Sequence changes in a minibinder against Nitrospira purine nucleoside phosphorylase

The target is purine nucleoside phosphorylase from Nitrospira sp.

Target sequence: MIVDQPVEEGDAFEGGWDALVTDQPGLMVTVRTADCVPVLLHDPERRVVAAIHAGWRGAVAGIVPKTVALMVSRFGATVDRLQMAIGPSAGPCCYEVDEPVLARLREVFPEWRSVVKPVSSQKAHLDLRAFVRRQALADGLAAERVATVDACTICQPERFYSYRREGVVKATMVSGIALLPRRPG

Starting binder sequence: MDEDEPEDIVAFQMTKGKDGKYAVVAPTEKQWRELIKRGKAKEVSEEEFKRLFGDFFDDDEFDRFFRR

Computed backbone of the complex, before any changes:
């Protein structure tokens, strides 16, 4: 039985989102990013994996919690056993956002100050990886099972493609995860 | 996590590497556990990437990964 379903789909370039989930061994789910947050998930006991593309719109819309909920409800995953990796993305050193983003963040996240650094009265640098991590912990993921790769895609043009830096999507990074086949026990 | 656990997954984040090479964040379950513990990526060559993940992609998919 093959289960490979998107959770949500949006604009992949500025604040888009999507997610793919599967429990089929040998099937890889992938996401493409250029500044947006790539998130990989694994429940090792239920053998289900996910790949999530979280831009700021998708993050505040709850794509990560929604994907976790799907893994639980559809695949029998257990939240406190989930392993999560949060990959390279636009970092708080460079990712400046303005009031429309901040207003949405304040609506959905009471501790919003913990993931922003003010630049002016109307602008701040957003730590979107930290926000995603906070969402995962609030869902009940164990802190020791959530890893964050602290690398800014805007700062390092020799390592990463960046939409914010270049103004267009010339290319993307790819993140992926797959279950390996197991022998019958 | 027990480092002797059987490998259950492979995972990666492929990016531009130094000098045109590509970085992979967690190409094996052992490296996934290391990512969880340390928050670091492992860089691999294009050849090592193909060796680790070649069974999951056809040649056209690999060309898309490396030609752009």
């Amino acid at each position: 039985m093959i289960v490979d379903q998107p959770v949500e789909e949006g604009d992949a370039f500025e604040g888009g989102w999507d997610a793919l989930v599967t429990d089929q061994p040998g099937l890889m789910v992938t996401v493409r990013t250029a500044d947006c947050v790539p998130v990989l998930l694994h429940d090792p006991e239920r053998r289900v994996v996910a790949a999530i593309h979280a831009g700021w719109r998708g993050a505040v819309a709850g794509i990560v919690p929604k994907t976790v909920a799907l893994m639980v409800s559809r695949f029998g995953a257990t939240v406190d056993r989930l392993q999560m990796a949060i990959g390279p993305s636009a970092g708080p050193c460079c990712y400046e956002v303005d009031e429309p983003v901040l207003a949405r963040l304040r609506e959905v996240f009471p501790e919003w100050r913990s993931v922003v650094k003010p630049v002016s009265s109307q602008k701040a640098h957003l730590d979107l990886r930290a926000f995603v991590r906070r969402q995962a912990l609030a869902d009940g993921l164990a802190a020791e099972r959530v890893a964050t790769v602290d690398a800014c895609t805007i700062c390092q043009p020799e390592r990463f493609y960046s939409y914010r830096r270049e103004g267009v999507v010339k290319a993307t990074m790819v993140s992926g995860i797959a279950l390996l086949p197991r022998r019958p026990g | 996590m027990d480092e002797d656990e059987p490998e259950d997954i492979v995972a990666f984040q492929m990016t531009k590497g130094k000098d045109g090479k590509y970085a992979v964040v967690a190409p094996t379950e052992k490296q996934w556990r290391e990512l969880i513990k340390r928050g670091k990526a492992k860089e691999v060559s294009e050849e090592e990437f193909k060796r680790l993940f070649g069974d999951f992609f056809d040649d056209d998919e690999f060309d898309r990964f490396f030609r752009r």

All structures and binding effects described here are computed predictions, and none is measured.

(1) Were the binder to take on I9L + Q13T + M14V, the predicted result would be improved binding. The starting binder cannot be placed reliably, whereas this design lays its first strand along the target. Binder Leu9 rests against target His42 and Ile177, Thr13 hydrogen-bonds to target Ser175, and Val14 pairs backbones with target Val174. Threonine and valine are β-branched and favor strands, which may encourage this pairing. The design becomes the parent sequence.

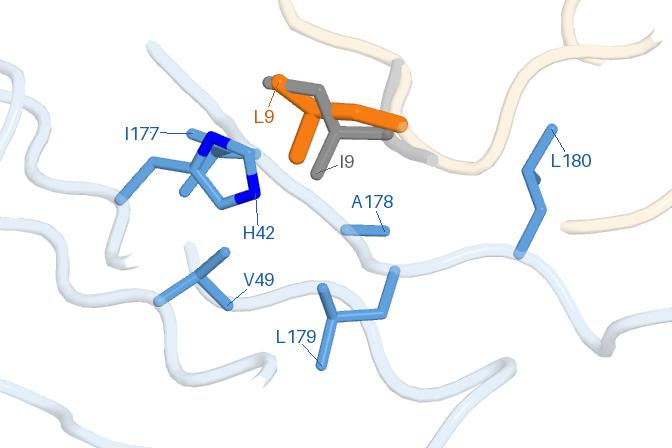
I9L near target His42, Ile177 and Leu179, with the old side chain in gray, the new one in orange and target residues in blue. These views use one predicted model apiece and draw its polar contacts as dashes; some don't hold up in repeat predictions, and the text doesn't count them.

(2) Here E7K + F12Y + T13Q sharply lowers predicted binding, and no reliable complex forms. In the parent sequence, binder Phe12 lies against target Met28 and Val174 to Gly176, a site that may not accommodate an added hydroxyl. Position 13 returns to the starting glutamine, giving up the threonine that bonds to target Ser175. Binder Glu7 only grazes target Leu180. The parent sequence is kept.

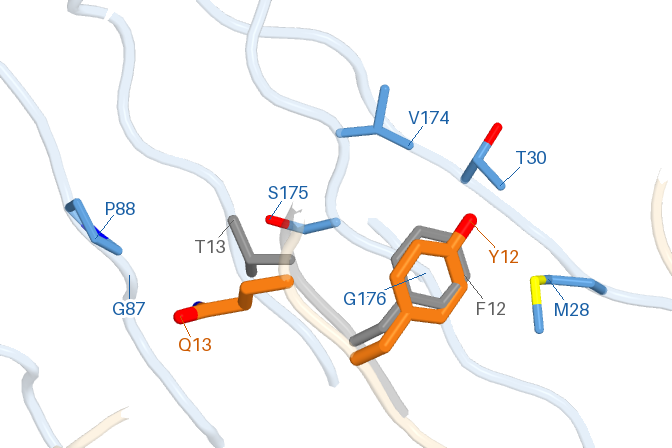
F12Y + T13Q with target Met28, Val174, Ser175 and Gly176.

(3) Once the D8E + F12H + I36M + E43W variant is adopted, the binder is expected to bind far more loosely, with no dependable placement. Every change affects an existing contact. Binder Asp8 and Glu43 form salt bridges with target Arg182 and Arg159, respectively, and binder Ile36 meets target Gln83 and Arg145. Histidine, like tyrosine, makes the ring at position 12 more polar, which plausibly suits target Met28 poorly. The changes are dropped.

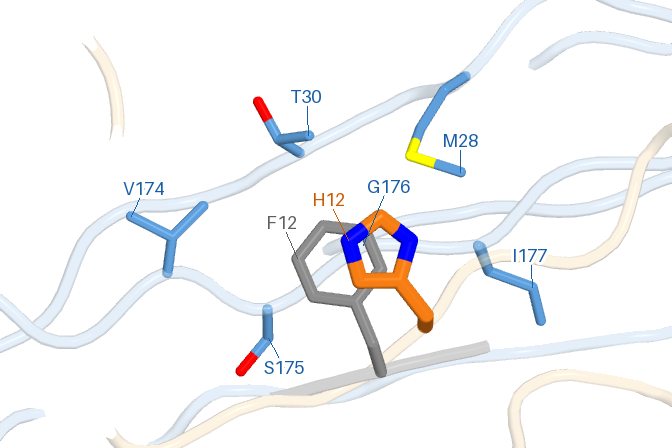
F12H, laid onto the parent's pose, with target Met28, Val174 and Gly176.

(4) After T13D + W32R + I36R + F57Y, the binder is predicted to bind much more loosely, and its position becomes uncertain. In the parent's first helix, Trp32 covers target Leu40, His42, Ala85 and Ile177 and hydrogen-bonds to Gln83. Arginines at binder positions 32 and 36 would bring charge to this partly hydrophobic surface, close to target Arg145. The design also replaces the threonine bonded to target Ser175 and adds a hydroxyl to the ring touching target Met28. It is not retained.

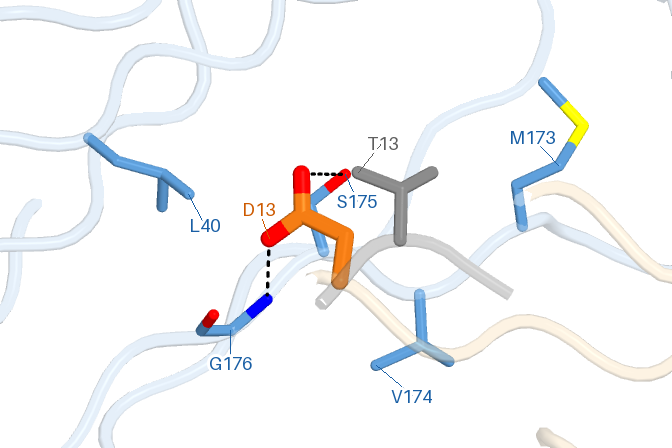
T13D with target Met173, Val174 and Ser175.

(5) Binding is modelled for E7R + L35F + D55R + F65L, which helps it. Binder Leu35 scarcely reaches target Ala85, Ala147 and Val149, while Phe35 settles against them, suggesting that these small side chains leave room for a ring. Binder Arg7 only skims the target, Arg55 has no consistent partner, and position 65 switches from target Val174 to Met28. Binder Trp32 loses target Leu40, and Phe53 loses target Met28. Position 35 is the likeliest source of the gain, though it is not tested alone. All four changes enter the parent sequence.

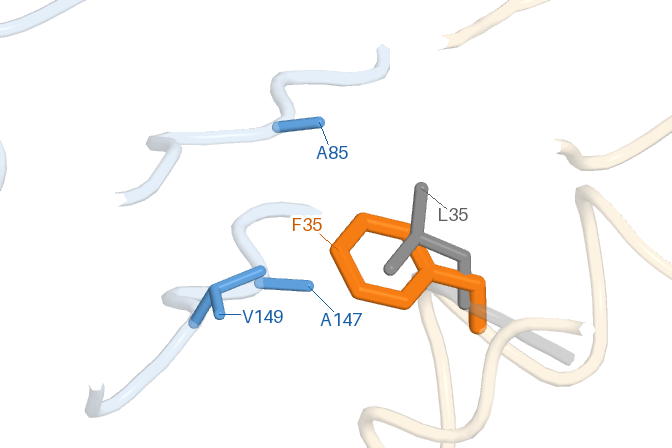
L35F with target Ala85, Ala147 and Val149.

(6) L9I + K16H + W32H + F56Y leaves a much weaker binder in the prediction. Binder Lys16 runs along the target loop from Pro157 to Tyr161, hydrogen-bonding to the Pro157 backbone. His16 keeps only the Tyr161 contact and the backbone pairing with Arg159. The smaller binder His32 gains a bond to the target Arg145 backbone but loses His42 and Ala85. Binder Ile9 trades target Ile177 for Ala178 and Leu179, and Tyr56 moves toward target Met28. Reduced coverage at positions 16 and 32 may explain the loss. The parent sequence stands.

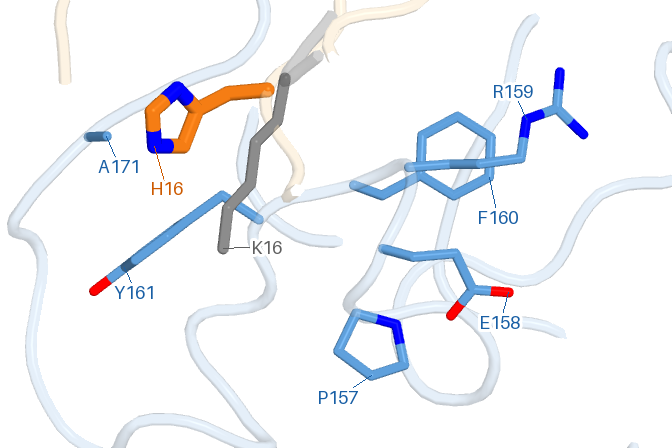
K16H with target Pro157 to Tyr161.

(7) Were the binder to take on P6M + L9R + K16R + F57E, a large loss of binding would be expected. No credible complex emerges. Charged side chains replace binder Leu9, which meets target His42 and Ile177, and Phe57, which meets target Met28 and Ala178. Burying charge there is probably costly. Binder Arg16 preserves the lysine's charge, but its own effect cannot be separated, and Pro6 has little contact to lose. None of the changes is kept.

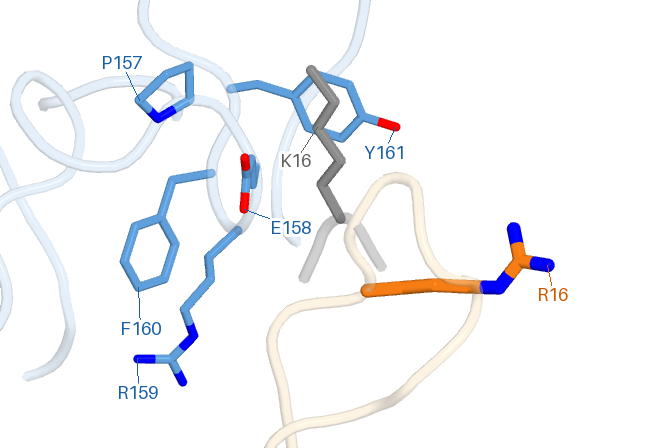
K16R, laid onto the parent's pose, with target Pro157 to Tyr161.

(8) Here D8E + V14P + K21N + F35K greatly lowers computed binding and leaves the binder without a settled position. Proline lacks an amide hydrogen, so it probably disrupts the pairing of binder position 14 with target Val174. Binder Lys35 would put a charge against target Ala85, Ala147 and Val149. The other changes alter the binder aspartate paired with target Arg182 and the lysine lying against target Tyr161. The design is set aside.

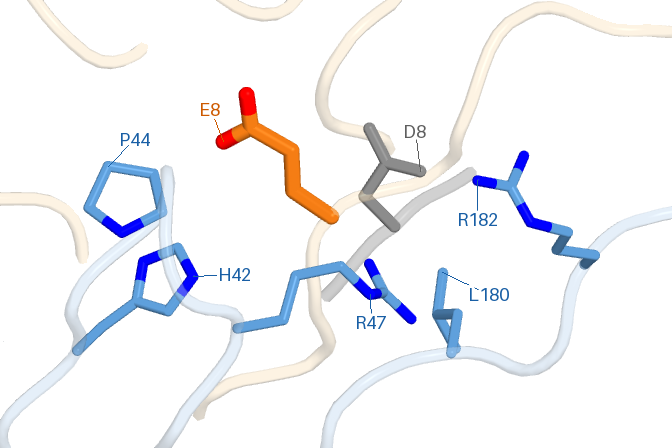
D8E with target Arg47, Leu180 and Arg182.

(9) Once the M1I + K16V + F57L + R64Q variant is adopted, the binder is predicted to bind more loosely. Binder Val16 retains only target Tyr161 and loses the hydrogen bonds to the loop, presumably because it is short and nonpolar. Binder Leu57 hardly reaches target Met28, Gln64 loses a hydrogen bond to target Arg32, and Thr15 leaves target Met173. Position 1 stays clear of the interface. A new contact between binder Ile36 and target Ala85 does not compensate, and the parent sequence remains.

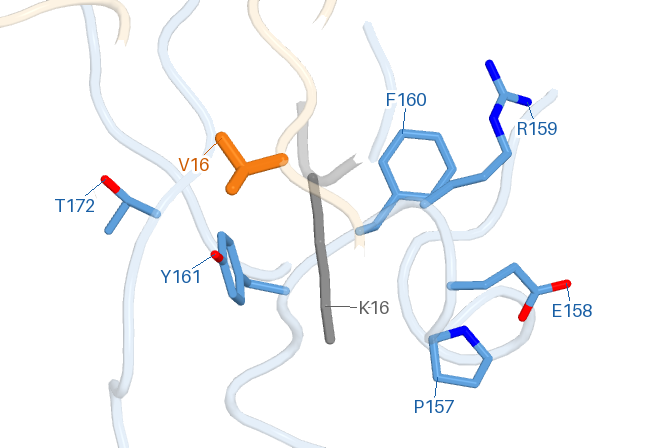
K16V with target Pro157 to Tyr161.

(10) After L9I + V10I + T13S + E43H, the binder is expected to bind more loosely. Binder Ser13 preserves the hydrogen bond to target Ser175, and Ile10 preserves the backbone pairing with target Ala178, although its side chain turns to Leu180. Binder Ile9 exchanges target Ile177 for Leu179, and His43 replaces the salt bridge to target Arg159 with a hydrogen bond. These conservative changes keep the strand paired but may fit less closely. They are not carried forward.

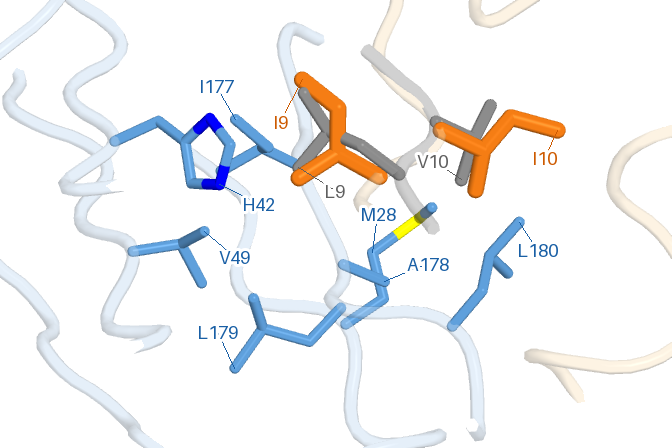
L9I + V10I with target His42 and Ile177 to Leu180.

(11) Binding is computed for E5D + L9I + G17L + F56L, which hurts it. Binder Ile9 keeps target His42 and Ile177 this time, so losing Ile177 cannot account for every isoleucine design. Binder Leu56 leaves target Leu180 and Pro181 for Met28, and the Val10 side chain loses target Ala178. Binder Leu17 gains target Arg159, while Asp5 stays uninvolved. The contacts point to no clear cause, and the parent sequence is unchanged.

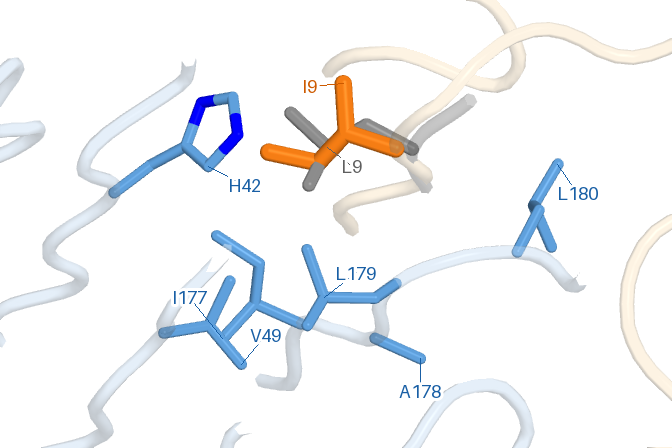
L9I with target His42, Val49 and Ile177.

(12) K21P + Y22R + K42P leaves a much stronger binder in the prediction. Binder Pro21 only brushes target Tyr161, and positions 22 and 42 have no lasting target contact before or after. Elsewhere, binder Lys18 gains a backbone hydrogen bond with target Glu158, Glu29 reaches target His42, and Phe53 regains target Met28. Binder Lys16 loses target Glu158, Phe57 loses Met28, and the Glu43 salt bridge disappears. These exchanges do not explain so large a gain, but the prolines may stiffen the binder's loops in a favorable shape. This design becomes the parent sequence.

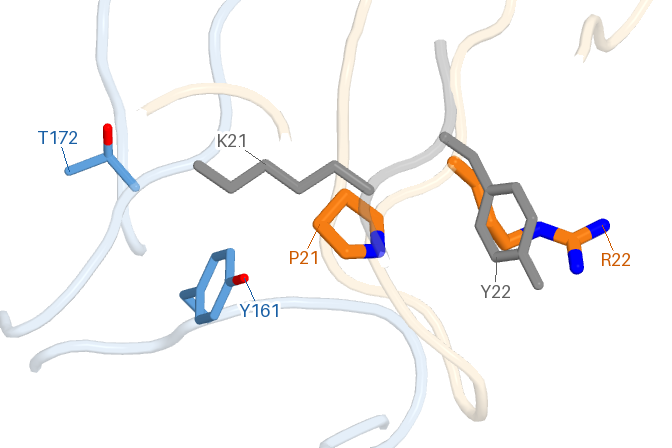
K21P + Y22R with target Tyr161 and Thr172.

(13) Were the binder to take on L9F + K16L + F35H, the modelled result would be a severe loss of binding. Binder Phe9 keeps target His42 but loses Ile177, and the polar His35 makes only glancing contact with target Ala147 and Val149. Binder Leu16 still follows the target loop but loses Tyr161 and the hydrogen bond to Pro157. Removing the lysine's charge near target Arg165 brings no net benefit in this combination. The contacts newly gained by binder Lys18, Glu29 and Phe53 also vanish. The parent sequence is retained.

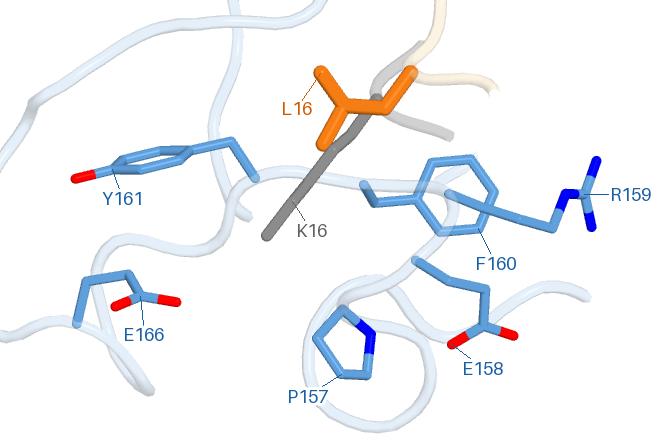
K16L with target Pro157 to Tyr161.

(14) Here D8F + L9V + T13N + K16Y strongly lowers predicted binding. The binder shifts, and its strand appears to slip by one residue. Binder Phe8 takes the place of Leu9 against target His42 and Ile177, while Val9 and Asn13 pair with target Ala178 and Val174, formerly the partners of Val10 and Val14. Binder Tyr16 holds the target loop only through a hydrogen bond to Tyr161. A hydrophobic residue at position 8 may invite this alternative register. The changes are discarded.

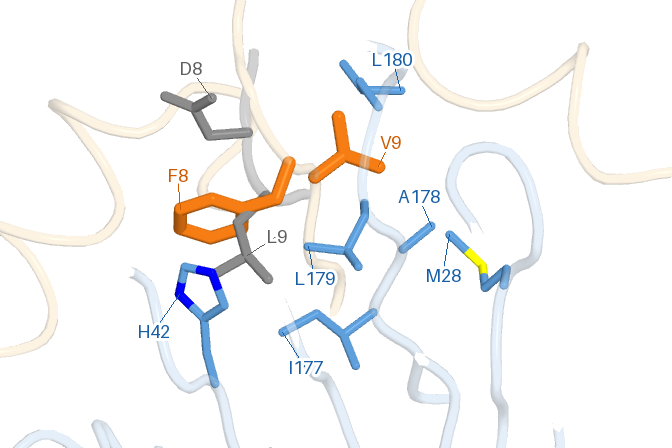
D8F + L9V, with the old binder laid onto the new pose, near target His42, Ile177 and Ala178.

(15) Once the T13A + F35L + V44K variant is adopted, the binder is expected to bind far more loosely. Binder Ala13 has no hydroxyl to offer target Ser175, and neighboring Phe12 loses side-chain contact with target Val174 and Ser175. Binder Leu35 again falls short of the target's Ala85 patch, consistent with a preference for phenylalanine. Position 44 stays off the interface. New contacts from binder Ile36, Phe53 and Phe56 do not offset the losses, and the parent sequence stays.

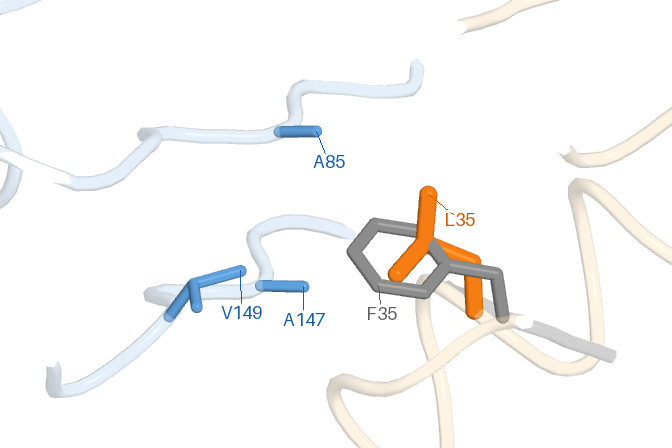
F35L with target Ala85, Ala147 and Val149.

(16) After E5W + R7W + T15W, the binder is predicted to bind much more loosely. Binder Trp5 gains contact and a hydrogen bond with target Pro181, and Trp7 lies against target Leu180, removing a positive charge near target Arg183. Binder Trp15 keeps target Phe160 but trades Met173 for Pro88. The contacts do not explain the decline, although so bulky a residue at position 15 may strain the paired strand. The changes are not adopted.

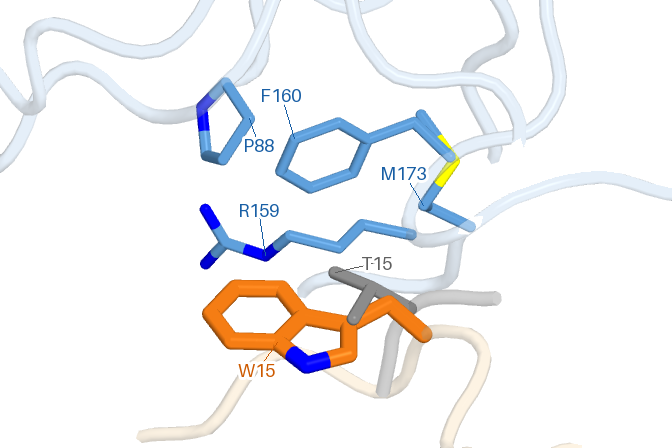
T15W with target Pro88, Phe160 and Met173.

Design 12 is the best overall, with a confidently modelled interface and far better predicted binding than the start. It carries E7R + I9L + Q13T + M14V + K21P + Y22R + L35F + K42P + D55R + F65L.

Final binder sequence: MDEDEPRDLVAFTVTKGKDGPRAVVAPTEKQWREFIKRGKAPEVSEEEFKRLFGRFFDDDEFDRLFRR

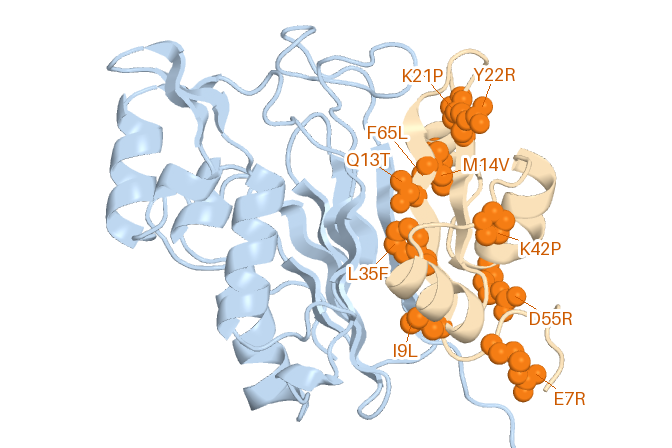
The final complex, with the target in pale blue, the binder in pale orange and side chains that differ from the start as orange spheres.

Because changes are always made in groups, preferences at single positions are inferences. The predictions favor a binder strand whose residues 8, 10, 12 and 14 pair backbones with target Leu180, Ala178, Gly176 and Val174. Along it, they favor Leu9 against target His42 and Ile177, a nonpolar Phe12 beside target Met28, a small hydroxyl-bearing Thr13 for target Ser175, and a compact Thr15 by target Phe160 and Met173. The long side chain of binder Lys16 suits the target loop from Pro157 to Tyr161.

Beside the strand, the predictions favor large aromatics: binder Trp32 and Phe35 over the target surface around Ala85, and Phe53 and Phe56 near target Met28. Prolines at binder loop positions 21 and 42, together with Arg22, accompany a large predicted gain. The predictions disfavor proline within the paired strand, charged or polar replacements at the hydrophobic contacts, a hydrophobic residue at binder position 8, and tryptophans added along the binder's N-terminal segment.